# Editing a nanobody against a YHS domain-containing (seleno)protein from Hyphomicrobiales

Target sequence: MLPVSVDSEKIAIQGYDTVAYFTDGKAVKGSSAFESKWMGSRWQFANAEHRDMFTQNPDAYAPRFGGYCVMAMVNGEIFRANPLAWVIIDGKLYLNSAPGDAVAFQRRSAEYIQKAEETWKAVNQ

Starting nanobody, numbered sequentially along the chain: EVQLVESGGGLVQAGGSLRLSCAASGFSIIYASAYWYRQAPGKEREWVAAINVIGSTKYADSVKGRFTISRDNSKNTVYLQMNSLKPEDTAVYYCNVRDNSDLDPRLNYWGQGTQVTVSS

Predicted complex (target, then binder):
């Protein structure tokens, strides 16, 4: 099973608060003061409320595809993402490696999501 | 310690075949892309072949139809099957494995190379 994208301290998504993408519409760095452990990873949040929201429903706030770059996934690659290159489509968070990839992703998102799903299934089976 | 060790090089007559192996140790190649490059004397290193995480392959025009890259994740090894060899294929062949999932830049690994010499 491909693990969540983490650093050497097992901090997911470089410590960015994944709830803030939904509530604040921007990339916000979390802190070690507000953590939740999920899928073997440390998830950090800007405040206790965001941590508690994530803990109650991690699947609602965790990025798709383990937090790896979705456009790389389309191409059969496993590539770390940039937390600043984010987009929410149909209530789901996707990350890319650069803002330009996020723009390209949005233009044909349904097609790219389907292709990324194929890679995701192949890597995890 | 992470290592990539190429083997299978040698001297072969034109028209012959060689199979190069690239064995990885100290890390798993399962989520990494792999590449073969070559460098002839006095020339710049050039890309030869690539294989991605799900097994899709790409080749330089100069080797299409003659070379085949493959991977065996259970043996943590990447291969290059070289058929119909020509004198211009003479070079040191390098394996490159890139694990782009990690933030650590040292996860772009290179082997020390294996010499392939094709005699006319």

All structures and outcomes described here came from computation, and none was measured experimentally.

## N52G, N100Y and L103H

The N52G/N100Y/L103H mutant showed greatly reduced predicted binding. In the starting design, Asn52 in CDR2 hydrogen-bonded to the backbone of target Asn75 and rested against Gly76. In CDR3, Asn100 lay on target Phe79 and paired backbones with Arg80, while Leu103 touched target Gln14 and Arg80.

The mutant could not be placed reliably on the target, so its contacts were unknown. Glycine removed a hydrogen-bonding side chain and the other edits introduced rings, any of which could have spoiled the fit. The starting design remained the template.

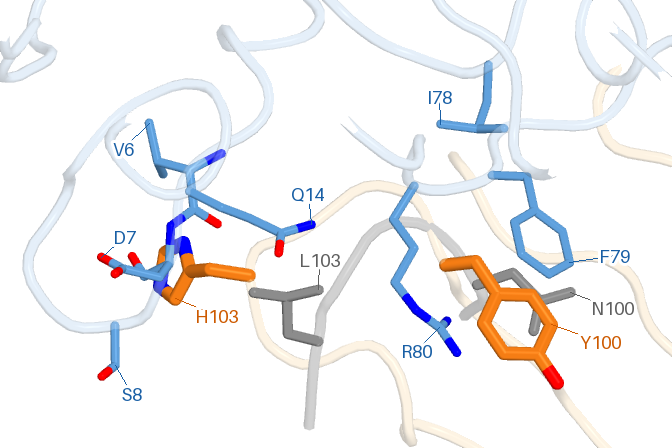
L103H and N100Y near target Gln14, Phe79 and Arg80, with the mutant laid onto the earlier pose, old side chains in gray, new ones in orange and target residues in blue. Only one of the repeated predictions is pictured each time, with dashes for its possible hydrogen bonds; the discussion ignores those that don't recur across predictions.

## D102S and R106D

Relative to the template, D102S/R106D was predicted to bind better. Arg106 in CDR3 had made no lasting contact, whereas Asp106 formed a salt bridge with target Arg80. Binder position 102 only grazed that arginine as either aspartate or serine.

Replacing a positive charge with a negative one near Arg80 was the likeliest source of the gain, although neither edit was tested alone. This mutant became the template.

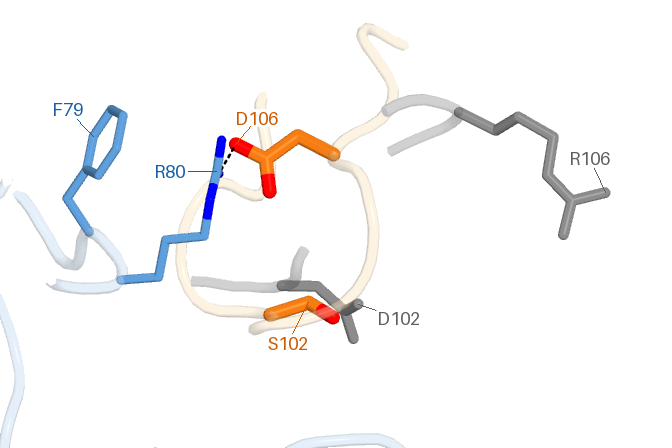
R106D and D102S beside target Phe79 and Arg80, with the old binder laid onto the new pose.

## V53I, L103Y and D104R

V53I/L103Y/D104R was predicted to make the binder less potent than the template. Ile53 in CDR2 kept valine's backbone hydrogen bond to target Gly76 and added packing against Gly76 and Val123. Tyr103 retained leucine's contacts, spread onto target Ser5, Ile13 and Ala81, and hydrogen-bonded to the Ala81 backbone. Arg104 brushed target Ser8, where aspartate had made no steady contact.

Binder Ser101 and Ser102 gained hydrogen bonds too, so the contacts did not explain the decline. A larger interface was not automatically a better one, and the edits were dropped.

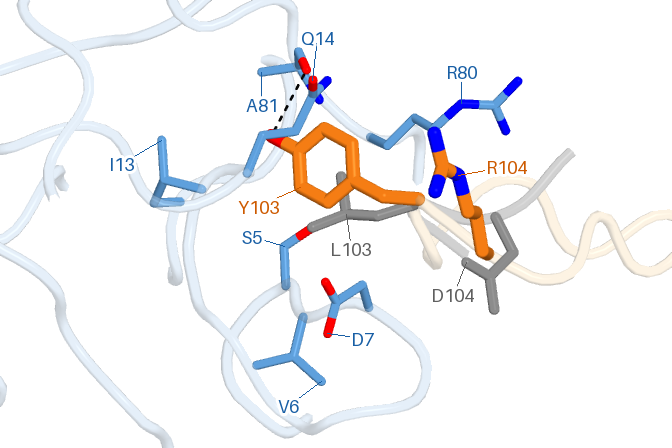
L103Y and D104R near target Ser5, Val6, Asp7, Gln14, Arg80 and Ala81.

## Y35M and I54L

The Y35M/I54L mutant showed reduced binding in the prediction. CDR1 position 35 did not engage the target with either side chain. In CDR2, Ile54 had rested on target Gly76 and the helical residues Thr119 and Ala122, and leucine lost the Ala122 contact.

Elsewhere, binder Asp106 lost its salt bridge to target Arg80 and Leu103 left target Val6. These losses may have outweighed gains at binder Val53, Ser101 and Ser102. The template stayed as it was.

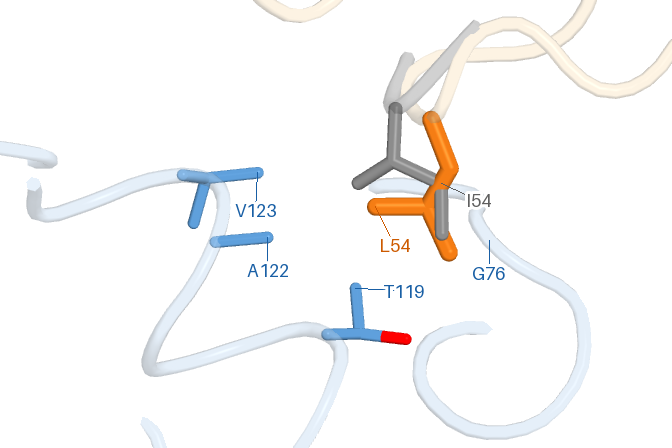
I54L beside target Gly76, Thr119, Ala122 and Val123.

## S33P, Y35D and V53A

Compared with the template, S33P/Y35D/V53A was expected to bind far worse. Ser33 in CDR1 had hydrogen-bonded to target Glu77, but proline has no donor and only skimmed it. Ala53 kept the backbone bond to target Gly76 while losing valine's packing on Ile78. Asp35, like tyrosine, made no steady contact.

The unedited binder Asn52 also lost its hold on target Asn75 and Gly76. Together, the edits appeared to loosen both CDR1 and CDR2 from this stretch of the target, and none was kept.

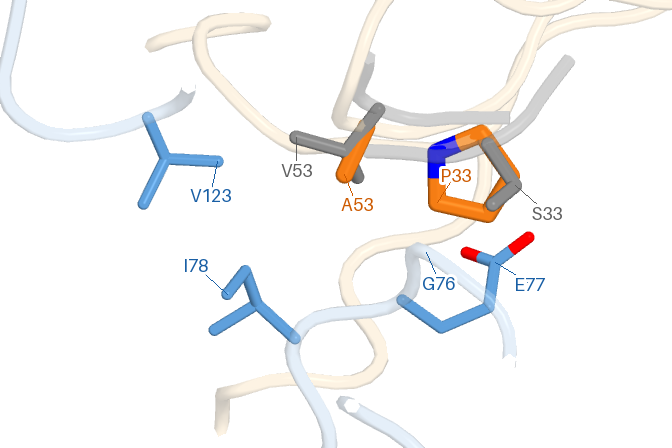
V53A and S33P near target Gly76, Glu77 and Ile78.

## Y35Q and S102V

Y35Q/S102V left the binder about as potent as the template in the prediction. Binder position 35 again stayed out of contact, and Val102 grazed target Arg80 much as serine had.

Binder Ser33 lost its hydrogen bond to target Glu77 with no evident net cost, suggesting that this bond was dispensable. The template was retained.

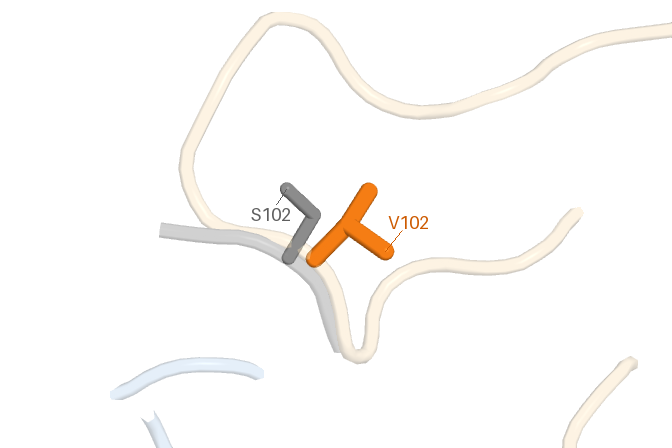
S102V, with no target residue close enough to be drawn.

## N52Q and L103G

The N52Q/L103G mutant showed sharply reduced predicted binding. Gln52 carried the same amide as asparagine on a longer arm, and it lay against target Glu77 instead of engaging Asn75 and Gly76. Gly103 made a backbone hydrogen bond with target Val6 but gave up leucine's packing on Val6, Asp7, Gln14 and Arg80.

The bonds from binder Val53 to target Gly76 and from binder Ser33 to target Glu77 also disappeared. The extra methylene may have pushed CDR2 out of register, though the missing leucine could have mattered too. Both edits were discarded.

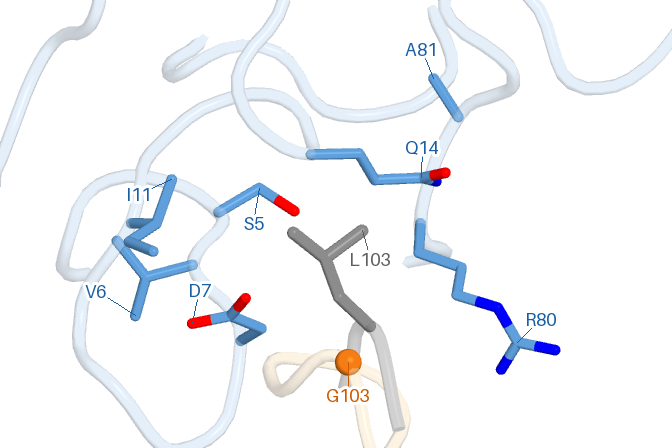
L103G near target Val6, Asp7, Gln14 and Arg80.

## I30L, S33N and I54V

Relative to the template, I30L/S33N/I54V was predicted to bind better. CDR1 position 30 made no steady contact before or after. Asn33 preserved serine's hydrogen bond to target Glu77 and also packed against it. The smaller Val54 stayed on target Gly76 and Thr119 but no longer reached Ala122.

Binder Ser102 gained a backbone hydrogen bond to target Arg80, while Leu103 lost target Val6. The closer fit around Glu77 may have helped, but the credit could not be divided. All three edits entered the template.

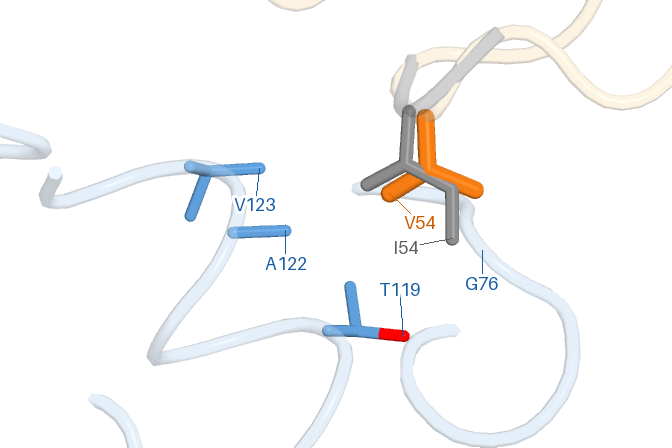
I54V beside target Gly76, Thr119 and Ala122.

## V54I, N100R and L103V

V54I/N100R/L103V was expected to render the binder less potent. Ile54 touched the same target residues as valine. Arg100 kept asparagine's packing on target Phe79 and its backbone pairing with Arg80, but lost an additional hydrogen bond to that arginine. Val103 held target Asp7 and Gln14 without reaching Arg80.

A weaker grip on Arg80, with a new positive charge nearby, was a plausible explanation. The template did not change.

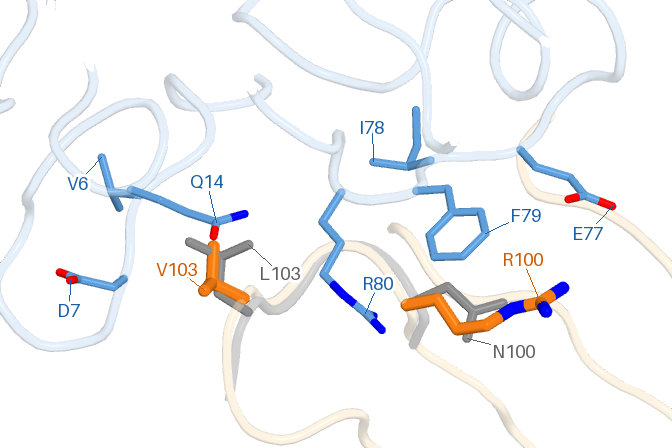
L103V and N100R near target Asp7, Gln14, Phe79 and Arg80.

## V53A and L103V

The V53A/L103V mutant showed reduced modelled binding. Ala53 again kept its backbone bond to target Gly76 and lost contact with Ile78. Val103 this time matched leucine's contacts with target Asp7, Gln14 and Arg80.

Hydrogen bonds from binder Asn33, Ser101 and Ser102 to target Glu77, Ile78 and Arg80, respectively, were also lost. Alanine seemed too small to cover the hydrophobic Ile78, which made V53A the stronger suspect. Neither edit was carried forward.

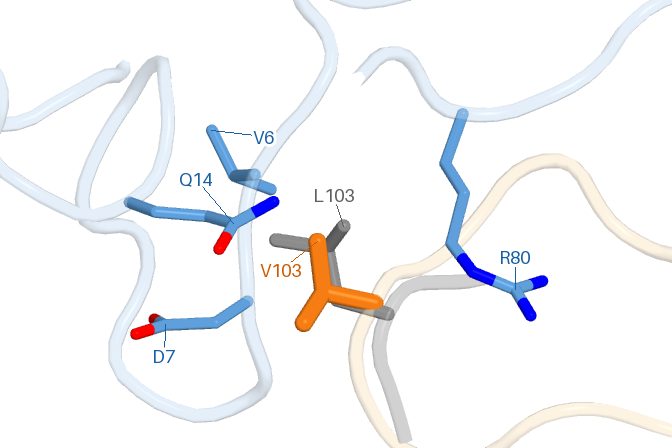
L103V beside target Val6, Asp7, Gln14 and Arg80.

## L103V, D104E and P105G

Compared with the template, L103V/D104E/P105G was expected to bind better. Val103 packed on target Asp7 and Gln14 and gave up Arg80. Asp104 had made no steady contact, but the longer Glu104 hydrogen-bonded to both the side chain and backbone of target Ser8, despite approaching the like-charged Asp7. Gly105 lightly touched target Arg80, which proline had not engaged.

Binder Asn33 and Ser101 lost their hydrogen bonds to target Glu77 and Ile78. Since L103V had also appeared in two mutants predicted to be weaker, the gain more likely involved the new Ser8 bonds, perhaps aided by glycine's flexibility. This mutant became the template.

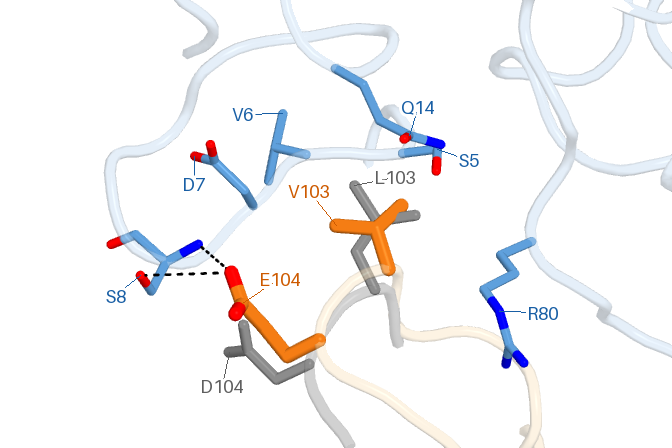
L103V and D104E near target Asp7, Ser8, Gln14 and Arg80.

## N33S, S102D and V103L

N33S/S102D/V103L was predicted to make the binder much less potent, although each edit restored a starting residue. Ser33 barely reached target Glu77, on which asparagine had packed. Asp102 lost serine's backbone hydrogen bond to target Arg80. Leu103 added contacts with target Val6 and Arg80.

Aspartate might look like a natural partner for Arg80, but at position 102 it formed no salt bridge, and it may have crowded negative charge beside binder Glu104 and Asp106. The contacts only partly accounted for so large a drop. The template was kept.

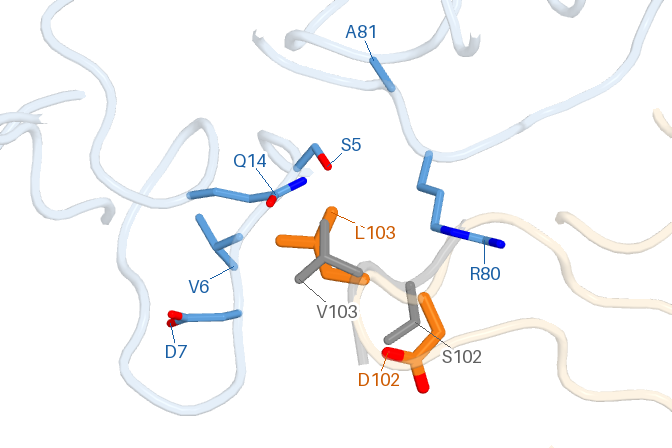
V103L and S102D near target Val6, Asp7, Gln14 and Arg80.

## N52T, S102Y and V103N

The N52T/S102Y/V103N mutant showed greatly reduced computed binding. Thr52 lost the hydrogen bond to target Asn75 and only skimmed Gly76 and Glu77. Tyr102 lost the backbone bond to target Arg80. Asn103 kept valine's contacts and added hydrogen bonds to target Ser5 and the Val6 backbone.

Those additions evidently did not compensate. Threonine was probably unable to reproduce the reach and geometry of the Asn52 amide, and the edits were set aside.

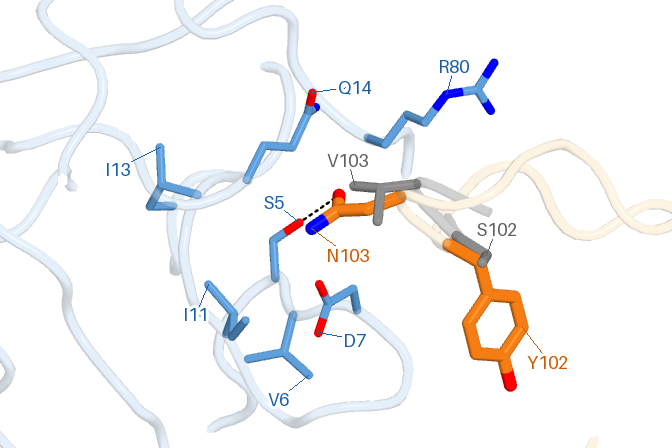
V103N and S102Y near target Ser5, Val6, Asp7, Gln14 and Arg80.

## Y31M, E104Q and G105D

Relative to the template, Y31M/E104Q/G105D was predicted to bind worse. Tyr31 in CDR1 had hydrogen-bonded to the backbone of target Met1 and Leu2 while packing on Leu2 and Ile78. Methionine preserved only the packing. Gln104 removed the like-charge approach to target Asp7 but lost the Ser8 hydrogen bonds, merely resting against both residues. Asp105 grazed target Arg80 as glycine had.

The lost hydrogen bonds seemed to cost more than relieving the repulsion gained. The template stood.

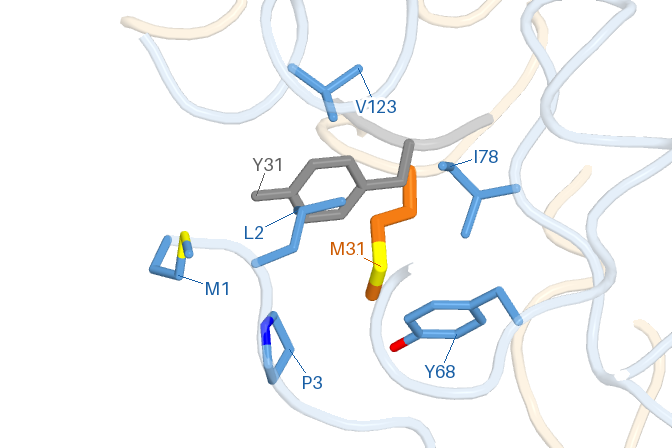
Y31M near target Met1, Leu2, Pro3 and Ile78.

## N52T, S102T and G105A

N52T/S102T/G105A was expected to render the binder far less potent. Thr102 kept the backbone bond to target Arg80, and Ala105 brushed that residue just as glycine had. Thr52, however, made no steady contact, and neighboring binder Val53 lost both its bond to target Gly76 and its packing on Ile78.

With the edited CDR3 positions keeping their contacts, the evidence pointed mainly to N52T. The edits were not adopted.

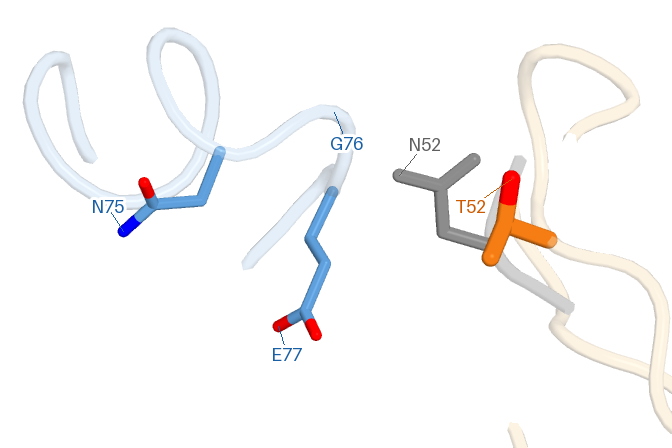
N52T beside target Asn75, Gly76 and Glu77.

## The best design and what the target favored

The best design was the template established by L103V/D104E/P105G, which also carried I30L, S33N, I54V, D102S and R106D. It had a confidently modelled interface and was predicted to bind far better than the starting nanobody.

Final sequence: EVQLVESGGGLVQAGGSLRLSCAASGFSILYANAYWYRQAPGKEREWVAAINVVGSTKYADSVKGRFTISRDNSKNTVYLQMNSLKPEDTAVYYCNVRDNSSVEGDLNYWGQGTQVTVSS

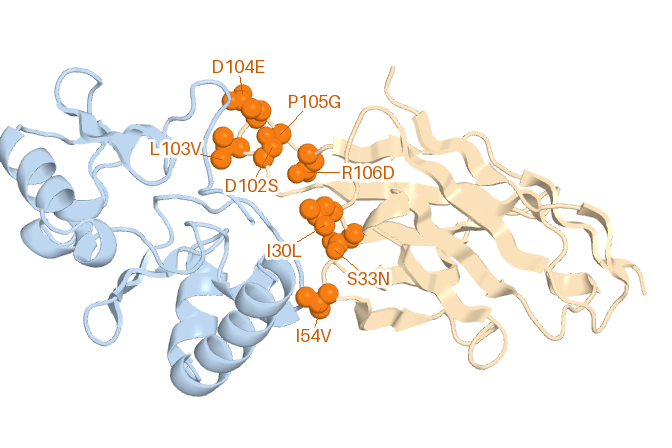
The whole final complex, with the target in pale blue, the binder in pale orange and side chains that differ from the start as orange spheres.

The predictions favored a binder that followed the target from Asn75 to Arg80. Binder Asn52 appeared the most important residue to preserve, since every mutant replacing it fared far worse, albeit always alongside other edits. Small branched side chains suited the adjacent binder positions, with Val53 on target Gly76 and Ile78, and Val54 on Gly76 and Thr119. In CDR1, the preferred residues were Asn33 against target Glu77 and Tyr31, which offered the target's N-terminus both a ring and a hydroxyl.

In CDR3, the predictions favored holding target Phe79 and Arg80 with Asn100, a small neutral residue at 102 and an acid at 106. Compact Val103 against target Asp7 and Gln14 worked in combination with Glu104 reaching target Ser8 and a flexible Gly105.

They argued against proline at binder position 33, alanine or isoleucine at 53, aspartate or tyrosine at 102, and arginine at 100, 104 or 106, though all were judged within combinations. Extra contacts at position 103 were not enough to make a mutant better, and well-placed hydrogen bonds and charges appeared to count for more.